Target, a phage gp6-like head-tail connector protein from Enterobacterales: MRTTRVTLRLSRAVSDVMLDDIKAIIPADALQVFINQLDETHYATLECIQTEQNCSLIASALVVWRLLGHIKSLTYRNGDVLRDVSDASQFQIFTMLRAPLTVLAVH

Starting nanobody (VHH): QVQLQESGGGLVQAGGSLRLSCAASGSKSKILNMGWYRQAPGKQRELVAVINRKESDYADSVKGRFTISRDNAKNTVYLQMDSLRPEDTAVYYCNAIGVGRRLKAYWGQGTQVTVSS

The predicted pose of the binder on its target:
């Protein structure tokens, strides 16, 4: 069975503060980063292998960034489901990151 | 640099209790988030419980049985594990997220918990 990937889309403002942090906590061979220099809302697209450990570390980092005031909103997309999840708990974020075909936008 | 040391693991009968401790030392970083993970043989490491200054939260499989707490004066996090089941058998790892110039994840060496039927 193929290992699936979760997608994070970071605004430019979030990327400027946190992109290097996520690169430091996720193994390099599990993470692909794509930059669109012309798109401030979806500036960085990160694709990460959906292991429990990777998803747990991303969830922890997102909660810490939110506690530090670097994240204004979180938006979850999975197929036709679109939801503002800015106040989601760490386990709720972890569960979302483990779902197949998940895109989480971080602004 | 932060070092994490787990203790409190052991062998216990089903229905019993254990209390795990994780002491953090070498504080170069402000620790904002701490948690417990576990890994059973042949399985991936899974998140069990987390705590920060706003809240604590738990995996569904341990809610109502496990309690995470933190003693800031001792820079120590605890996991009280009650009503233990054989499926709780695993190596338990402490994790911390510290903030200096950059976020950094720290892991302990693990402590074995074995729950016999």
């Amino acid at each position: 069975m193929r290992t699936t990937r979760v997608t994070l889309r970071l605004s430019r403002a979030v990327s400027d503060v946190m992109l290097d942090d996520i690169k430091a906590i996720i193994p390099a061979d599990a993470l692909q980063v794509f930059i669109n220099q012309l798109d401030e809302t979806h500036y960085a697209t990160l694709e990460c292998i959906q292991t429990e450990q990777n998803c747990s570390l991303i969830a922890s980092a997102l909660v810490v960034w939110r506690l530090l005031g670097h994240i204004k909103s979180l938006t979850y997309r999975n197929g036709d489901v679109l939801r503002d999840v800015s106040d989601a708990s760490q386990f709720q974020i972890f569960t979302m990151l483990r779902a197949p075909l998940t895109v989480l936008a971080v602004h | 640099q932060v070092q994490l040391q787990e203790s409190g693991g052991g062998l216990v009968q089903a229905g019993g209790s254990l209390r795990l401790s994780c002491a953090a030392s070498g504080s170069k970083s402000k620790i904002l988030n701490m948690g417990w993970y576990r890994q059973a043989p042949g399985k991936q490491r899974e998140l069990v419980a987390v705590i920060n200054r706003k809240e604590s939260d738990y995996a569904d499989s341990v809610k109502g049985r496990f309690t995470i707490s933190r003693d800031n004066a001792k820079n120590t996090v605890y996991l009280q594990m009650d009503s233990l089941r054989p499926e709780d058998t695993a190596v338990y790892y402490c994790n911390a997220i510290g903030v200096g110039r950059r976020l950094k994840a720290y892991w302990g060496q693990g402590t074995q918990v074995t729950v016999s039927s």

The site was a largely helical surface. Binder Leu32, Ile97 and Leu103 packed around target Val64, while CDR2 reached target Leu67 and Phe91. Numbering is sequential along each chain and follows no antibody scheme. All structures and binding effects here were computed, not measured, and may be mistaken.

## Trial 1: positions 58 and 99

Swapping binder Tyr58 to Leu in CDR2 and Val99 to Phe in CDR3 left predicted binding about the same. Position 58 still only grazed target Phe91, and the larger Phe99 rested on target Leu68 as valine had. Neither swap was kept.

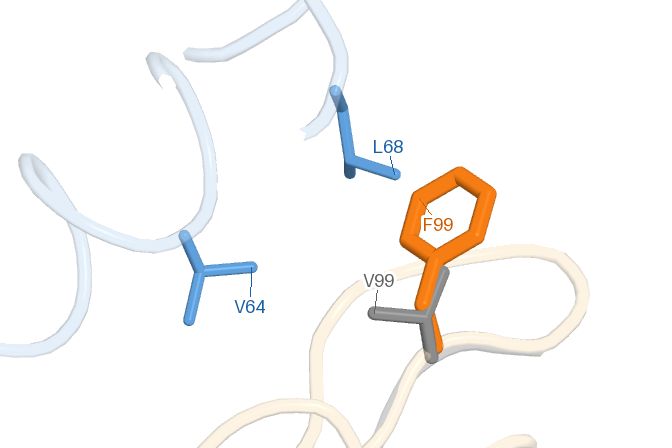
Val99 to Phe near target Val64 and Leu68, with the old side chain gray, the new one orange and target residues blue. In every panel, a dashed line is a polar contact in that particular model; the discussion ignores those that don't recur across predictions.

## Trial 2: position 102

Arg102 to Val in CDR3 was predicted to improve binding and became the current lead. Arginine had only brushed target Asp20, Asp21 and Ala24, whereas valine packed against Asp20 and Ala24. A compact side chain apparently suited this spot better than a flexible cation, despite the nearby acids. Binder Tyr37 also gained a hydrogen bond to target Ser56, and Arg53 packed on target Leu67, though Trp107 left target Leu57.

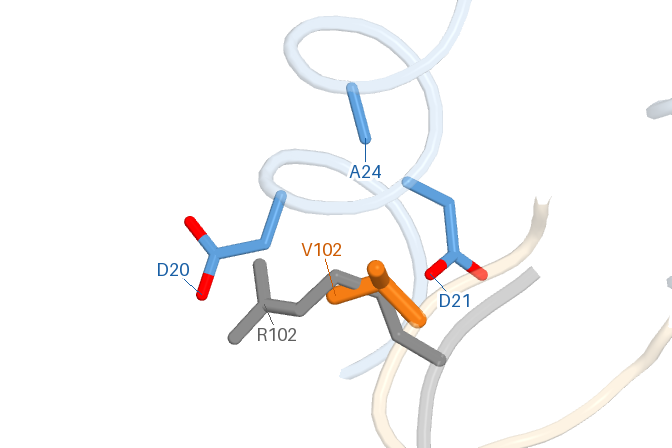
Arg102 to Val beside target Asp20, Asp21 and Ala24.

## Trial 3: positions 52 and 53

With Asn52 to Val and Arg53 to Gly in CDR2, the modelled interaction got weaker. Position 52 moved from target Leu67 to Val63, and glycine gave up arginine's packing and hydrogen bond to the Leu67 backbone. New CDR1 contacts apparently did not compensate, and the current lead stayed.

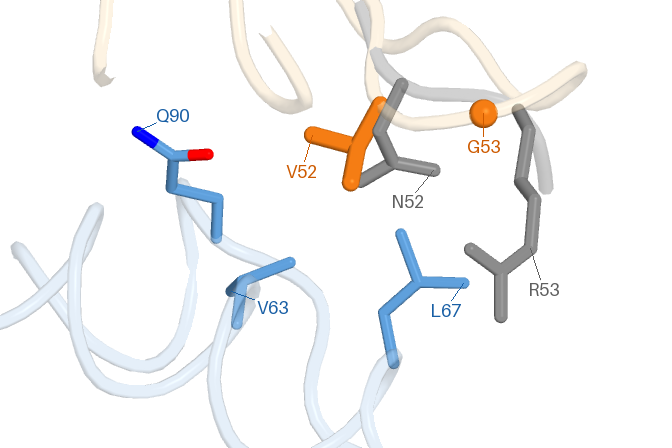
Asn52 to Val and Arg53 to Gly, with target Val63, Leu67 and Gln90.

## Trial 4: positions 33 and 59

Asn33 to Thr in CDR1 and Ala59 to Met in CDR2 ranked level with the current lead and were dropped. Threonine lost the hydrogen bond to target Gln90 and only skimmed Val63, Val64 and Leu67, while methionine retained alanine's contact with target Phe91. The Gln90 bond therefore seemed dispensable.

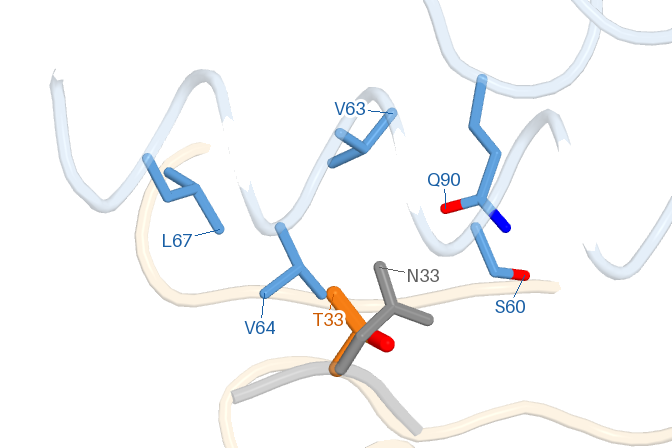
Asn33 to Thr among target Ser60, Val63, Val64, Leu67 and Gln90.

## Trial 5: positions 101 and 103

Arg101 to Asn and Leu103 to Phe, both in CDR3, were expected to reduce affinity sharply and were discarded. Position 101 lost its faint contact with target Asp21. Phe103 kept leucine's packing partners and added target Ile25, but its backbone no longer hydrogen-bonded to Asp21. The ring may have displaced the loop, since binder Val99 also left target Leu68, but neither swap was tested alone.

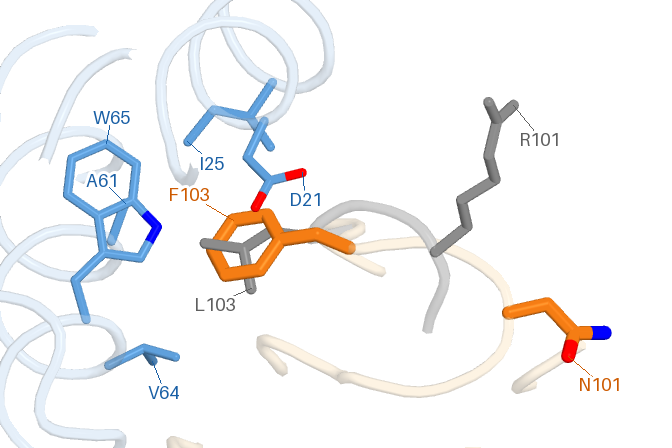
Leu103 to Phe and Arg101 to Asn, with target Asp21, Ile25, Ala61, Val64 and Trp65.

## Trial 6: positions 97 and 103

The CDR3 pair Ile97 to Leu and Leu103 to Ile ranked lower and was not kept. Leu97 added target Ala61 to its contacts, while Ile103 lost Ala61 but retained the backbone bond to Asp21. Binder Tyr37 lost its bond to target Ser56. Since these swaps only moved side-chain branch points, shape probably mattered along with hydrophobicity.

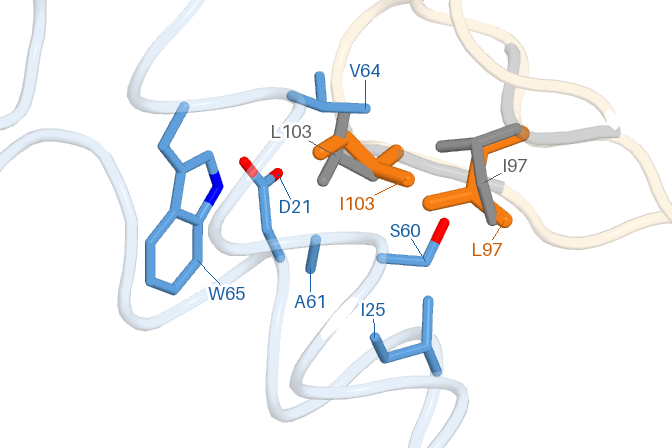
Leu103 to Ile and Ile97 to Leu, with target Asp21, Ile25, Ser60, Ala61, Val64 and Trp65.

## Trial 7: position 52

On its own, Asn52 to Val was predicted to impair binding, so asparagine stayed. Valine again touched target Val63 instead of Leu67, and two binder hydrogen bonds disappeared: Arg53 to the Leu67 backbone and Tyr37 to target Ser56. Asparagine may have helped hold CDR2 in position against Leu67.

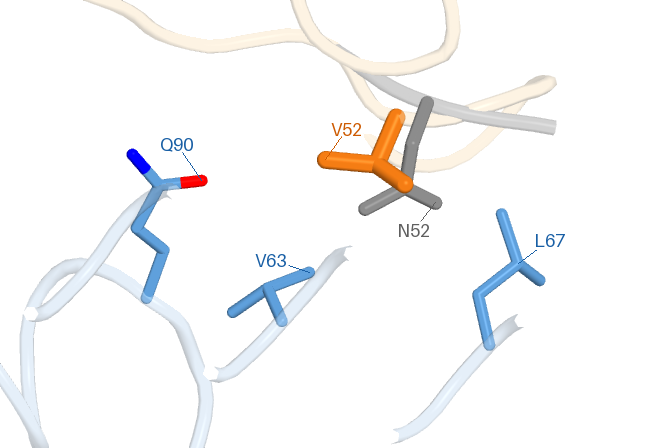
Asn52 to Val near target Val63, Leu67 and Gln90.

## Trial 8: positions 50 and 97

Combining Val50 to Trp in CDR2 with Ile97 to Phe ranked far lower, and both were dropped. Trp50 kept valine's partners, target Gln90 and Phe91. Phe97 traded target Val64 for Leu57 and Ala61, and binder Asn52 and Arg53 came away from target Leu67. Either ring, or both, may have been too bulky for the existing fit.

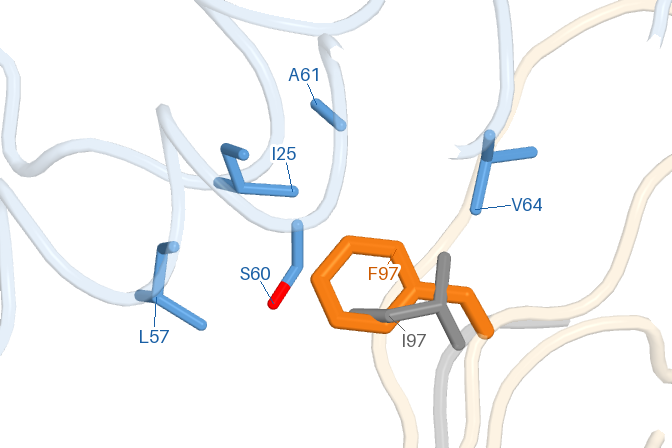
Ile97 to Phe amid target Ile25, Leu57, Ser60, Ala61 and Val64.

## Trial 9: position 97

Ile97 to Asn alone was predicted to diminish binding greatly and was rejected. Isoleucine had packed against target Ser60 and Val64, but the asparagine variant could not be placed reliably, leaving its contacts unknown. Burying a polar amide against a largely nonpolar surface was a plausible cost.

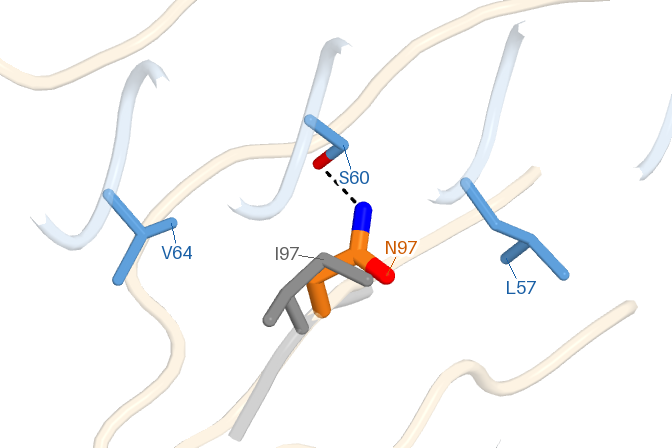
Ile97 to Asn beside target Leu57, Ser60 and Val64.

## Trial 10: positions 33 and 99

Asn33 to Leu together with Val99 to Arg was expected to enhance affinity, and this design became the current lead. Leu33 exchanged the hydrogen bond to target Gln90 for packing on Ser60 and Val64. Arg99 kept the contact with target Leu68, while its charged tip formed a salt bridge with Asp21 and a hydrogen bond to His70. Both offered chemistry that the earlier Thr33 and Phe99 lacked, but their shares of the gain could not be separated.

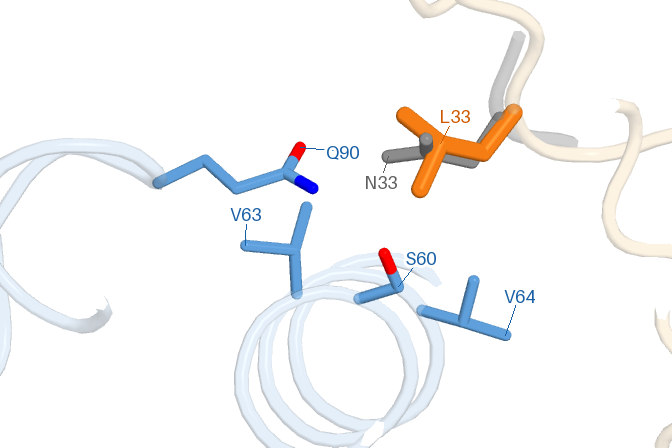
Asn33 to Leu, with target Ser60, Val63, Val64 and Gln90.

## Trial 11: position 105

The modelled interaction got stronger with Ala105 to Val in CDR3, which was carried forward. Alanine had scarcely reached target Leu57, whereas valine packed against both Leu57 and Ile25. Its two extra methyl groups probably filled a hydrophobic gap, outweighing the lost packing of binder Tyr37 on target Ser56.

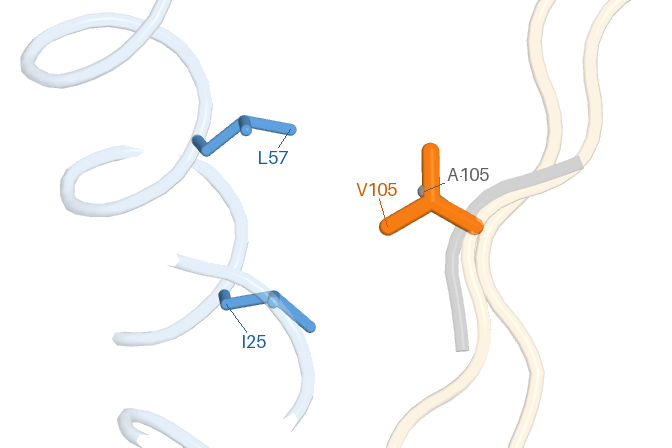
Ala105 to Val next to target Ile25 and Leu57.

## Trial 12: positions 32 and 52

Leu32 to Val in CDR1 plus Asn52 to Leu ranked lower, leaving the current lead unchanged. The shorter Val32 kept target Val64 but lost Leu68. Leu52 touched both target Val63 and Leu67, yet binder Arg53 lost its bond to the Leu67 backbone, as it had with Val52. Binder Lys54 also left Leu67, and the Arg99 salt bridge broke. Either swap could have been responsible.

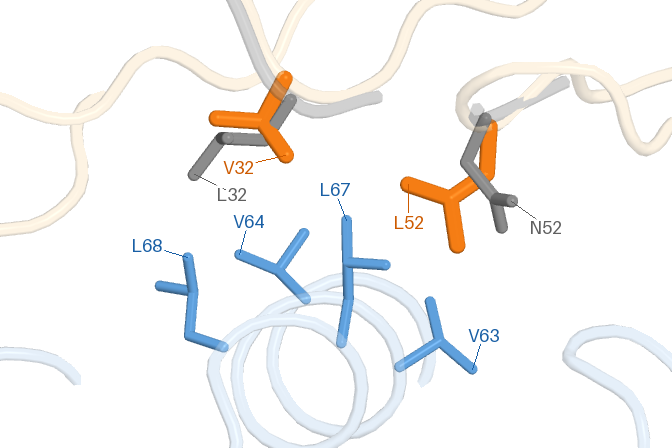
Leu32 to Val and Asn52 to Leu, with target Val63, Val64, Leu67 and Leu68.

## Trial 13: position 28

Lys28 to Thr in CDR1 made no clear difference to predicted binding and was not adopted. Neither side chain touched the target consistently, which probably explained why removing the charge mattered so little.

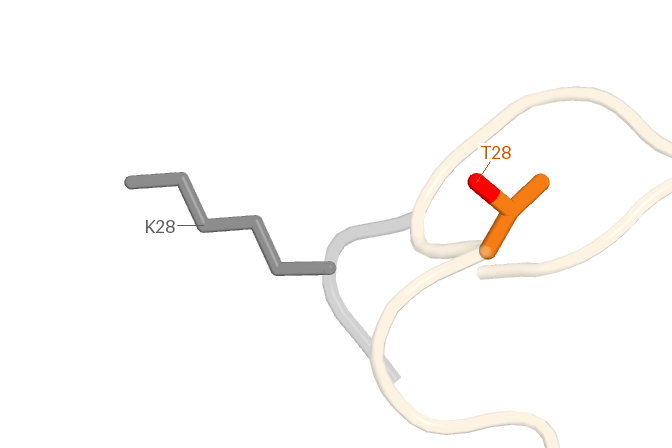
Lys28 to Thr, with the old binder laid onto the new pose and no target residue close enough to draw.

## Trial 14: position 98

For Gly98 to Ser in CDR3, expected affinity was essentially unchanged, and glycine was retained. Neither residue made lasting contact with the target, and the loop seemed to tolerate a small side chain here.

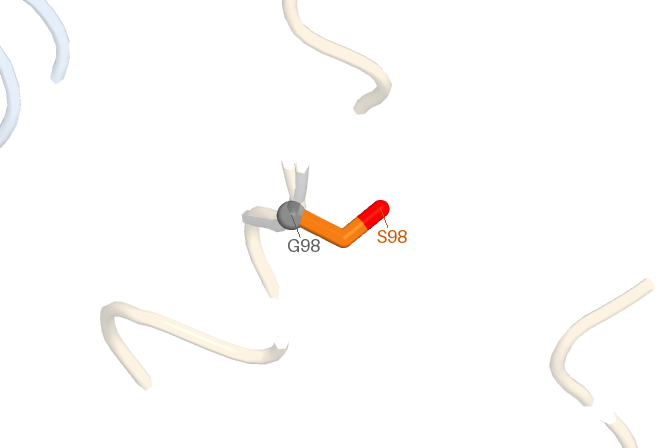
Gly98 to Ser, with no target residue near enough to show.

## Trial 15: positions 53 and 103

Arg53 to Phe with Leu103 to Pro was predicted to impair binding severely and was discarded. No dependable pose emerged. Arg53 had hydrogen-bonded to the backbone of target Leu67, which a phenylalanine side chain cannot do. Leu103 had packed on target Asp21, Ala61 and Trp65 and bonded to Asp21 through its backbone, where proline lacks an amide hydrogen. Two anchors may thus have gone at once.

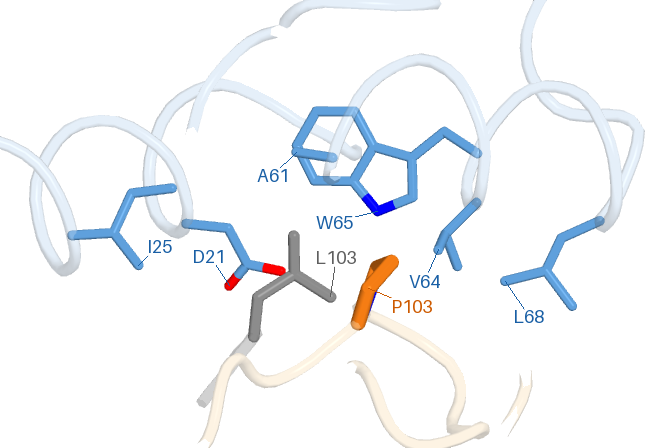
Leu103 to Pro, with target Asp21, Ile25, Ala61, Val64, Trp65 and Leu68.

## Trial 16: positions 100 and 104

Gly100 to Leu and Lys104 to Gln in CDR3 were predicted to boost binding, and both were kept. Neither position contacted the target steadily before or after. Elsewhere, binder Leu33 gained target Val63, Leu47 replaced Val50 on target Gln90, and Asp57 lost hydrogen bonds to target Ser89 and Phe91. These shifts did not clearly explain the gain.

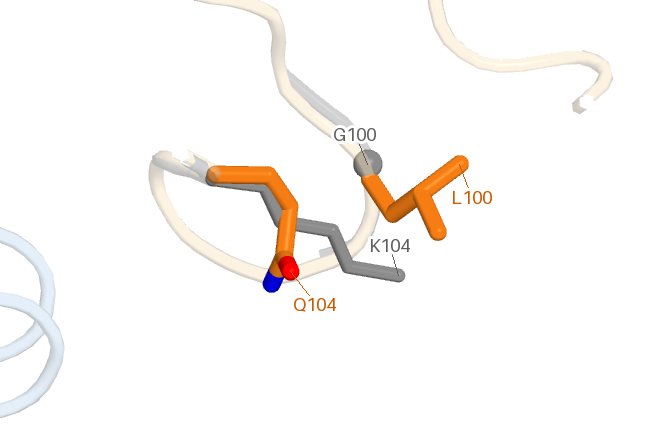
Gly100 to Leu and Lys104 to Gln, with no target residue close enough to draw.

The design from trial 16 was the best overall: QVQLQESGGGLVQAGGSLRLSCAASGSKSKILLMGWYRQAPGKQRELVAVINRKESDYADSVKGRFTISRDNAKNTVYLQMDSLRPEDTAVYYCNAIGRLRVLQVYWGQGTQVTVSS

It ranked far higher than the start and had a confidently predicted interface. It carried Asn33 to Leu, Val99 to Arg, Gly100 to Leu, Arg102 to Val, Lys104 to Gln and Ala105 to Val.

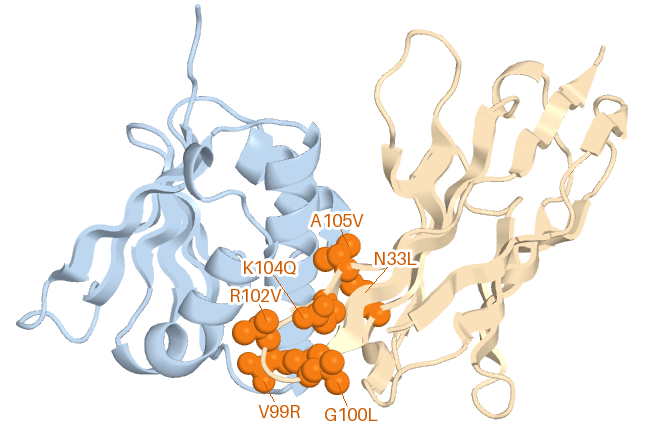
The whole final complex, with the target pale blue, the binder pale orange and side chains that differ from the start as orange spheres.

The predictions favored aliphatic side chains of the right shape against this target's helices. Binder Leu32, Leu33 and Ile97 surrounded target Val64, while Leu103 and Val105 covered Ile25, Leu57 and Ala61. The two gains traceable to single swaps were both valines, at 102 against target Asp20 and Ala24 and at 105 against Ile25 and Leu57.

Polar groups complemented this packing. Binder Arg99 and the Leu103 backbone engaged target Asp21, and Arg53 bonded to the target Leu67 backbone with Asn52 alongside. Framework Tyr37, Gln44 and Arg45 paired with target Ser56, Arg98 and Glu52 respectively, while binder Leu47, Asp57 and Ala59 rested on target Phe91.

The predictions argued most directly against a polar Asn at binder position 97 and Val at 52. Aromatic rings at 50, 53, 97 or 103, proline at 103 and a shorter side chain at 32 also looked best avoided, although each appeared only in a paired swap.